# Nanobody mutations against a Sphingomonadaceae S24/S26 peptidase domain protein

The target is a peptidase S24/S26A/S26B/S26C domain-containing protein from Sphingomonadaceae.

Target sequence: MAAPFGLGDAERYFAIYIPGEAMEPRFRAGERVILDRIKPASINADVVVQLREDSGRSLWTIGRLSARNRSLIELMQYRDRVTSSIPHNKIKQIFPIIGMVDDDA

Starting nanobody, numbered sequentially rather than by an antibody scheme: QVQLVESGGALVQPGGSLRLSCAASGFTVSDYPMRWYRQAPGKEREWVAGMLSGSDVTSYEDSVKGRFTISRDDARNTVYLQMNSLKPEDTAVYYCNVYAGGEYWGQGTQVTVSS

Predicted structure:
């Protein structure tokens, strides 16, 4: 397990492994990225989006935040340049990716 | 209906202090991360401070660390920004922000730091 930040930052930051190829070449599957629970995502930032569920585990998706308006966000995934729209009422939280972890734990 | 109303902006001299308030309705402030932004004339709105839901964990933009403090009063459903050692570059309209089923902003409150 890597410790990319000081212990006092553990509630603010967390890491995930990129779970597929949709964000290549920007992020490769298995790379670890650092997410910020407090800092908001800006347009054109790479983000992880936590989706709302009626009664289950949250689903997560990833993309570049290419547009945002009052109704929805648009995410672009780099490999195939697919853009999808997600209404705000289906979103629990948006986490900006703020860095990568060089991983030799 | 989610609403955010900022207040407390004023004209102050450099080195002065102000406390901004963000009164919230339509949601409970402790359930969501709460944020302050500011927008100086001719510039893009920028994030200033934030507070994690359900805890007292906070974070700040580097230029305000040590001078600004975000806090929350759950009984009043209100978020505050205590601003100390104010500088002319802190002059801006300050906005409260929440993402709670959508992105919501208050109308803003003007802070002017001038001698």

None of these binders has been made or assayed, so every structure and binding effect here is a prediction.

## The three CDR loops

The first candidate makes the mutation P33→E in the nanobody's CDR1. Its parent, the starting design, has no reliable binding pose, so P33 has no known partners. It scores below the parent and is just as hard to place. Swapping a rigid, nonpolar ring for an acid could change both the loop's shape and its charge, but no contacts tell us which matters.

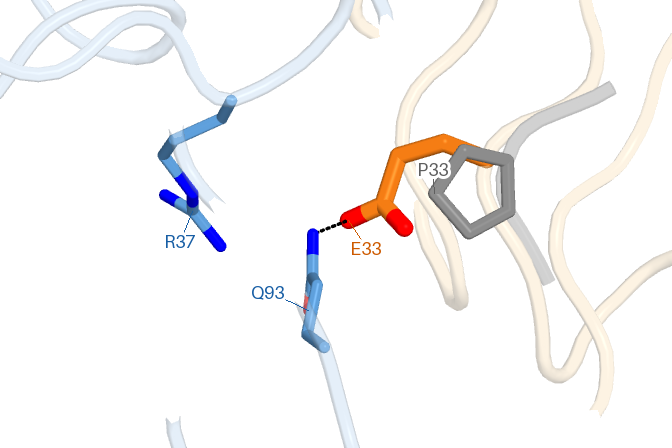
P33→E with target R37 and Q93, showing the old side chain in gray, the new one in orange and target residues in blue. In every panel, a dashed line is a polar contact in that particular model; the text follows the consensus of the predictions, so the two can differ.

Next come V57→N in CDR2 with Y99→K and E103→Q in CDR3, none at a position with established contacts. The trio scores below the parent, again without a dependable pose. It replaces two largely hydrophobic side chains with polar ones and shifts the charge positive, and these effects can't be separated.

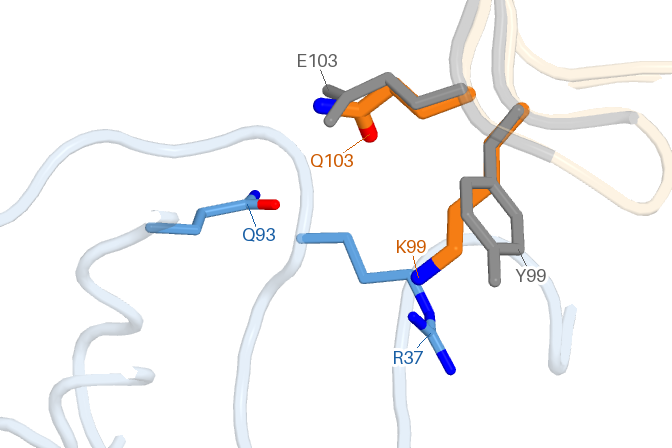
Y99→K and E103→Q with target R37 and Q93, the old binder laid onto the new pose.

S30→R puts a long cation in place of a small CDR1 serine that has no assigned partner. This scores about level with the parent, which stays in place. The binding mode remains unresolved, and arginine here seems to be tolerated without adding anything.

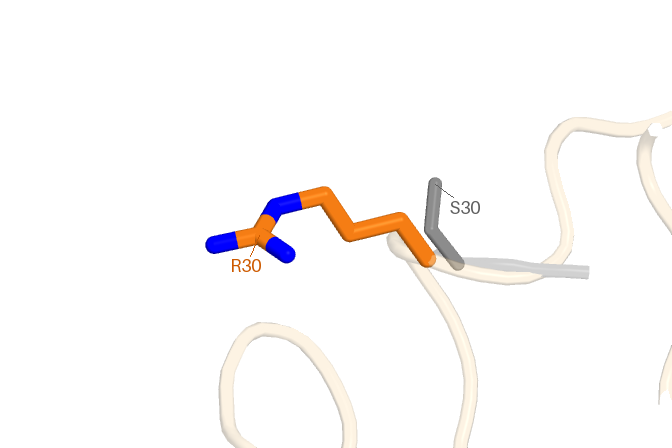
S30→R, with no target residue near enough to draw.

Another candidate combines S55→R and S59→F in CDR2 with Y99→F, all on the same unplaced parent. It scores below that parent and yields no trustworthy complex. Phenylalanine keeps the ring at 99 and loses only the hydroxyl, but with two serines enlarged as well, I can't blame the hydroxyl.

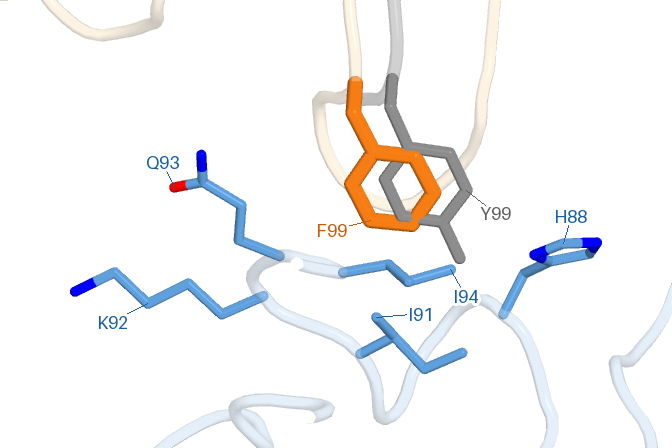
Y99→F with target H88, I91, K92, Q93 and I94.

## CDR3, alone and with other loops

G102→Q adds a polar side chain to a CDR3 glycine whose surroundings on the target are unknown. The score comes in below the parent's, and the pose stays uncertain. Glycine can adopt backbone angles that other residues find costly, which may matter in a loop this short.

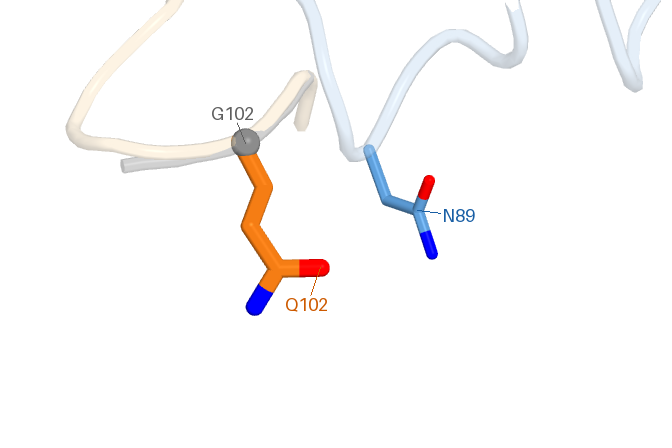
G102→Q with target N89, the old binder laid onto the new pose.

G102→A adds only a methyl group to that same glycine. It also scores below the parent, with no credible docking. Since even the smallest addition costs something, backbone freedom or very tight space looks a likelier explanation than glutamine's polarity.

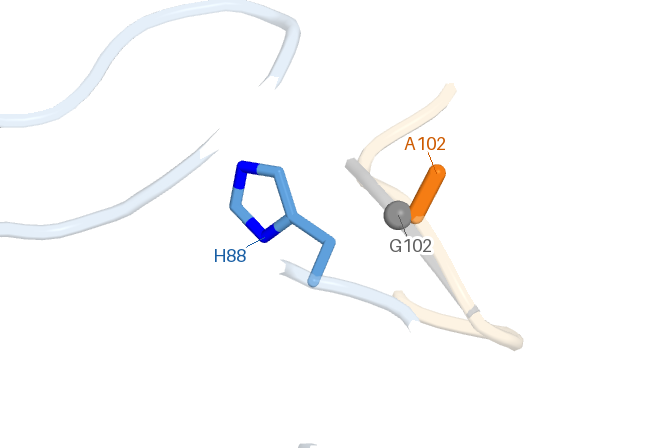
G102→A with target H88.

Now G50→R and S55→D in CDR2 accompany Y99→L, with no contacts to go on for any of the old residues. Together they score below the parent and settle on no clear site. Two new charges and a lost aromatic ring leave several possible causes.

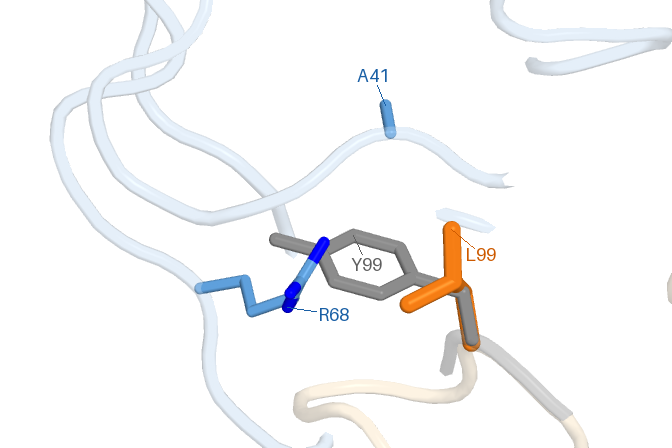
Y99→L with target A41 and R68, the old binder laid onto the new pose.

P33→W, M51→W and Y99→M alter one residue in each CDR, again from positions with no defined partners. The result is a score below the parent's and another unreliable pose. Tryptophan offers plenty of surface but needs room, and position 51 usually points into a nanobody's core, so crowding is one possibility.

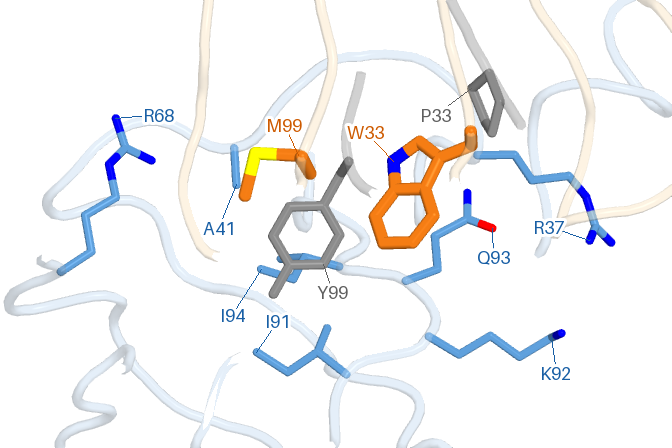
Y99→M and P33→W with target R37, A41, R68, I91, K92, Q93 and I94.

G102→R brings a long, positive side chain to the CDR3 glycine, which still has no known contact. This candidate scores below the parent and can't be docked with confidence. Small, polar and charged replacements all lose ground at 102, so I infer that the loop prefers glycine itself.

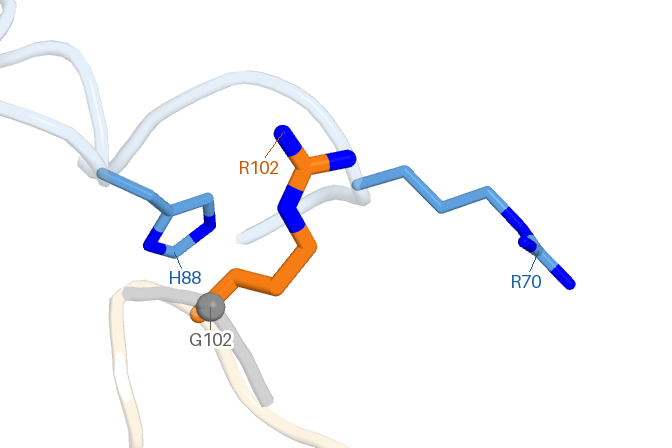
G102→R with target R70 and H88.

## CDR2 and CDR3

L52→I, T58→G and S59→D change three CDR2 residues whose partners are undetermined. The candidate scores roughly even with the parent and is not carried forward. Its pose is no clearer. The mutations could each be harmless, or their effects could cancel.

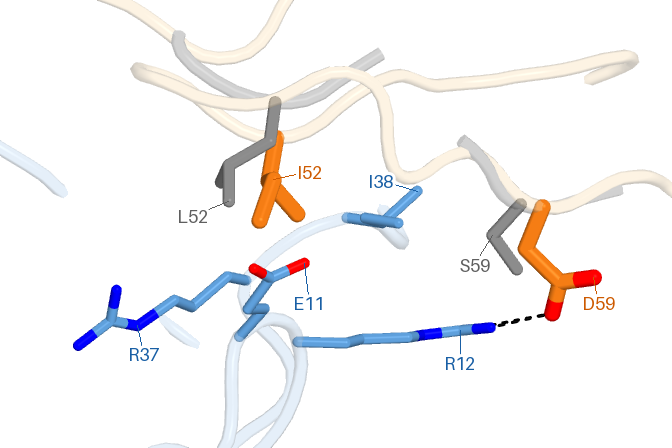
L52→I and S59→D with target E11, R12, R37 and I38.

L52→V shortens that same leucine, with nothing else changed. The score is about the same as the parent's, so the parent is kept. This time, though, there is a usable pose, with V52 resting against R37 and I38 in a target loop. A small hydrophobe plausibly suits the isoleucine and the aliphatic stem of the arginine, although the contact brings no predicted gain.

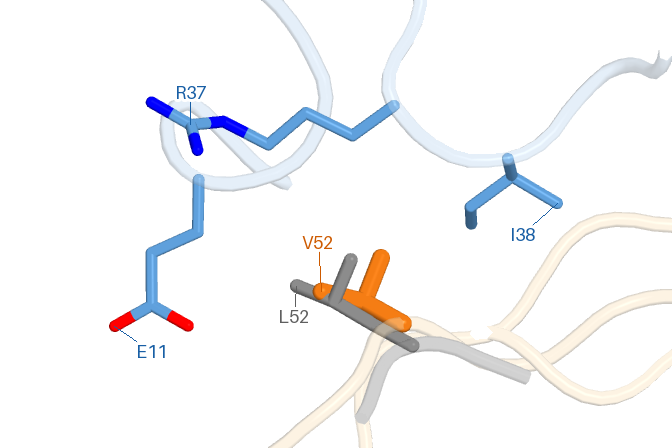
L52→V with target E11, R37 and I38.

Y99→L now appears by itself, replacing a tyrosine that has no firm contacts in the parent. It scores below the parent, and no convincing pose emerges. This isolates a cost at 99: hydrophobicity alone apparently can't stand in for tyrosine's ring and hydroxyl. Losing Y99 may also contribute to the earlier combinations that replace it.

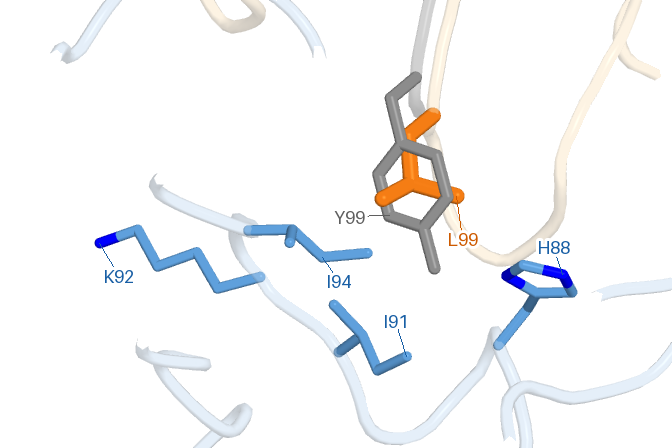
Y99→L with target H88, I91, K92 and I94.

M51→L, L52→E and V57→W rework CDR2, where the parent's contacts remain unknown. This set scores below the parent and leaves the placement in doubt. The acid at 52 and the bulk at 57 are the biggest chemical departures, but neither is tested alone.

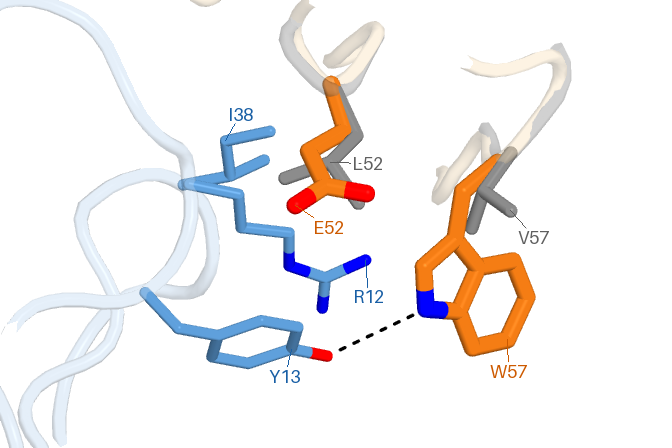
V57→W and L52→E with target R12, Y13 and I38, the old binder laid onto the new pose.

A100→K replaces a CDR3 alanine, also without an assigned partner, with a flexible cation. It scores above the parent and becomes the new parent. The nanobody now has a defined pose, yet K100 makes no consistent contact with the target, so its contacts don't explain the gain. An effect on loop shape or overall charge is possible.

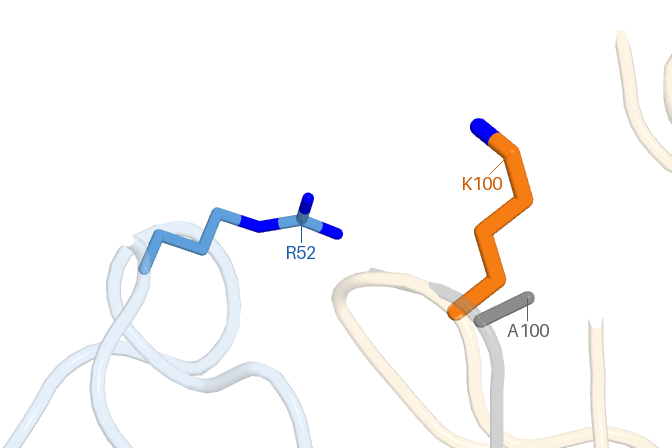
A100→K with target R52.

## Around the target's R37–P40 loop

On the K100 parent, the next candidate makes G50→I, L52→T and G102→N. Binder G50 grazes target I38, L52 lies against target E11, R37 and I38, and G102 just brushes target H88. The candidate scores far below the parent, and the defined pose is lost. Isoleucine may crowd the close approach to I38, and replacing G102 is already costly in the starting design, but the blame can't be apportioned.

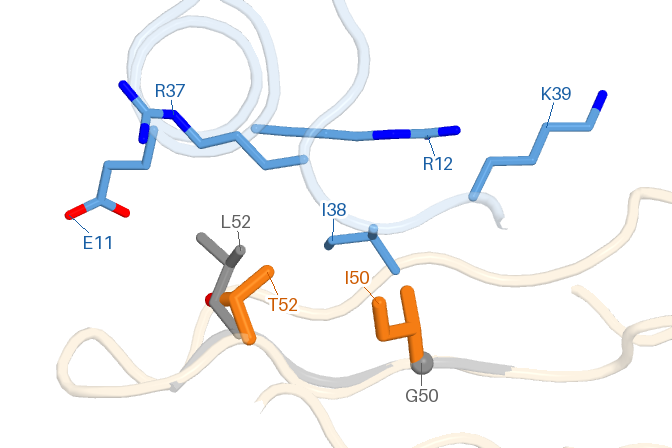
L52→T and G50→I with target E11, R12, R37, I38 and K39, the variant laid onto the parent's pose.

R35→V shortens a CDR1 arginine that hydrogen-bonds to the backbone of target I38 and leans on target P40. It scores below the parent. V35 still touches P40, but the hydrogen bond is gone, since valine has neither the reach nor a side-chain donor. With only one mutation involved, this is good evidence that the bond supports predicted binding.

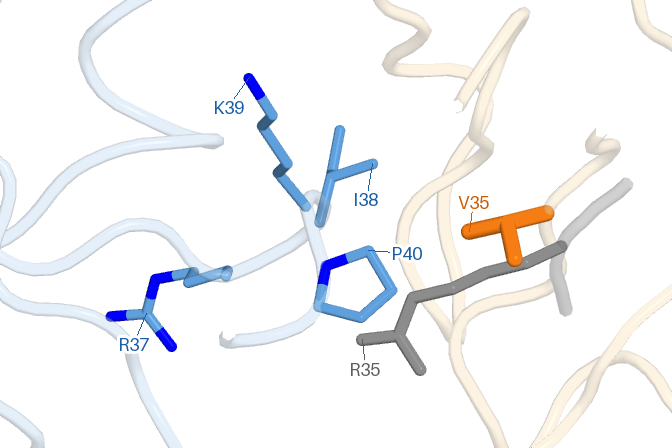
R35→V with target R37, I38, K39 and P40.

S30→R, P33→V and L52→N arrive together. In the parent, S30 has no lasting target contact, P33 only skims target R37 and Q93, and L52 sits against target E11, R37 and I38. This candidate scores far above the parent and takes its place, carrying all three mutations forward with K100.

V33 now packs against target I38. N52 keeps the contacts with R37 and I38 and adds a hydrogen bond to the backbone of E11, in a target helix. The likely reading is that valine supplies a nonpolar partner for I38, while asparagine, close to leucine in size, fills a similar space and satisfies a polar backbone group. R30 stays clear of the target and was neutral alone in the starting design, so it is the least likely contributor. Neither V33 nor N52 is isolated, so the credit belongs to the combination.

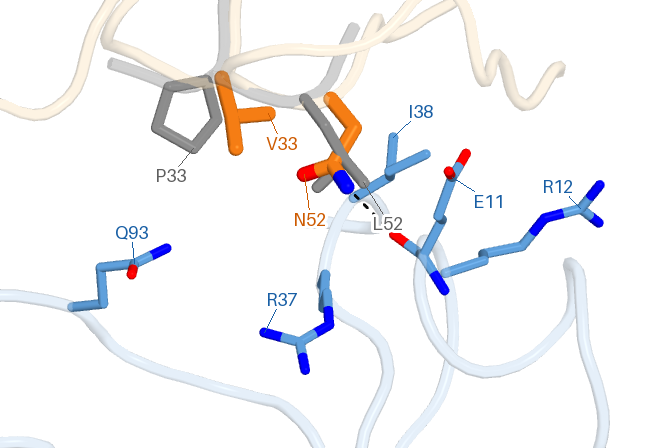
L52→N and P33→V with target E11, R12, R37, I38 and Q93.

G50→N, M51→F and N52→W enlarge three consecutive CDR2 residues. G50 and M51 make only glancing contact with target I38, while N52 holds the E11 backbone bond and rests on target R37 and I38. The score falls far below the parent's, and the complex no longer has a reliable pose. The added bulk probably doesn't fit beside the target loop, and tryptophan is unlikely to reproduce asparagine's hydrogen bond, though no single mutation can be singled out.

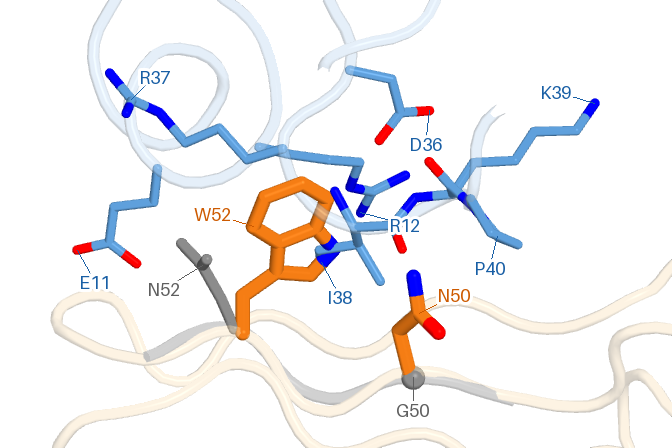
N52→W and G50→N with target E11, R12, D36, R37, I38, K39 and P40, the variant laid onto the parent's pose.

D31→S removes a negative charge from a CDR1 position with no persistent target contact. It scores on a par with the parent and is not adopted. S31 doesn't engage the target either, which fits a position outside the interface.

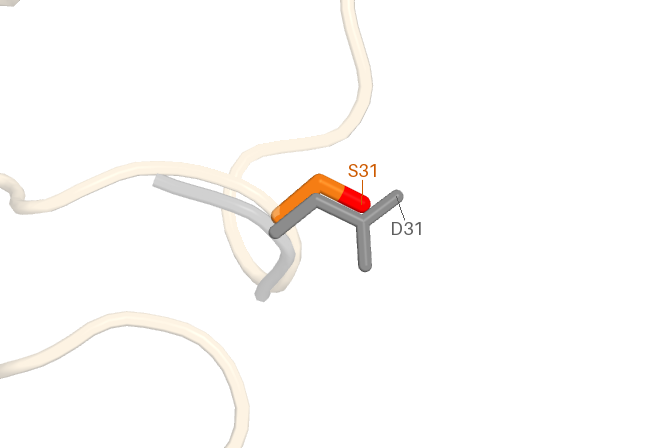
D31→S, with no target residue near enough to draw.

## What this target wants

The best design carries S30→R, P33→V, L52→N and A100→K. It scores far above the starting nanobody, with a moderately confident predicted interface.

Its sequence: QVQLVESGGALVQPGGSLRLSCAASGFTVRDYVMRWYRQAPGKEREWVAGMNSGSDVTSYEDSVKGRFTISRDDARNTVYLQMNSLKPEDTAVYYCNVYKGGEYWGQGTQVTVSS

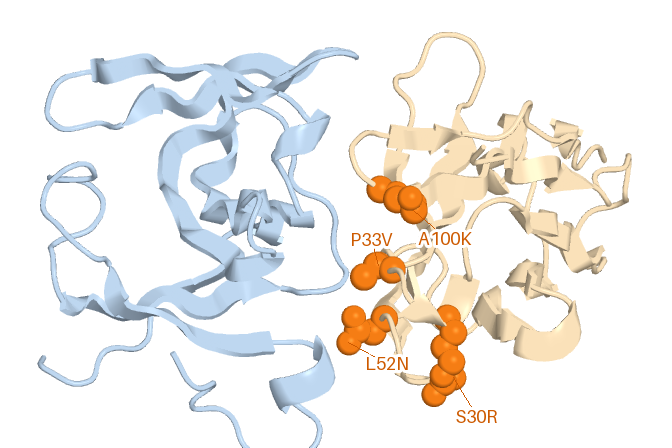
The whole final complex, with the target in pale blue, the binder in pale orange and the side chains that differ from the start as orange spheres.

The predictions favor a binder that gathers around the target's R37–P40 loop with compact side chains and hydrogen bonds to the backbone. Binder V33, N52 and S59 surround target I38, while R35 bonds to its backbone. Framework residues Y37 and W47 join R35 against target P40, and W47 also covers target K39. At target E11, N52 bonds to the backbone and V57 packs alongside. On a second patch, binder Y99 hydrogen-bonds to target H88 and packs against H88, I91 and I94, a job suited to an aromatic ring with a polar tip.

The favored choices are therefore a long hydrogen-bond donor at 35, tyrosine at 99, and a small hydrophobe at 33 paired with a compact amide at 52. Lysine at 100 helps for reasons the contacts don't reveal, and positions 30 and 31 appear to matter little. The predictions argue against shortening R35, replacing Y99, putting glutamate at 33 or adding a side chain at G102. They also disfavor extra bulk across 50–52, including any replacement of G50 tried here, although that evidence comes only from combined mutations.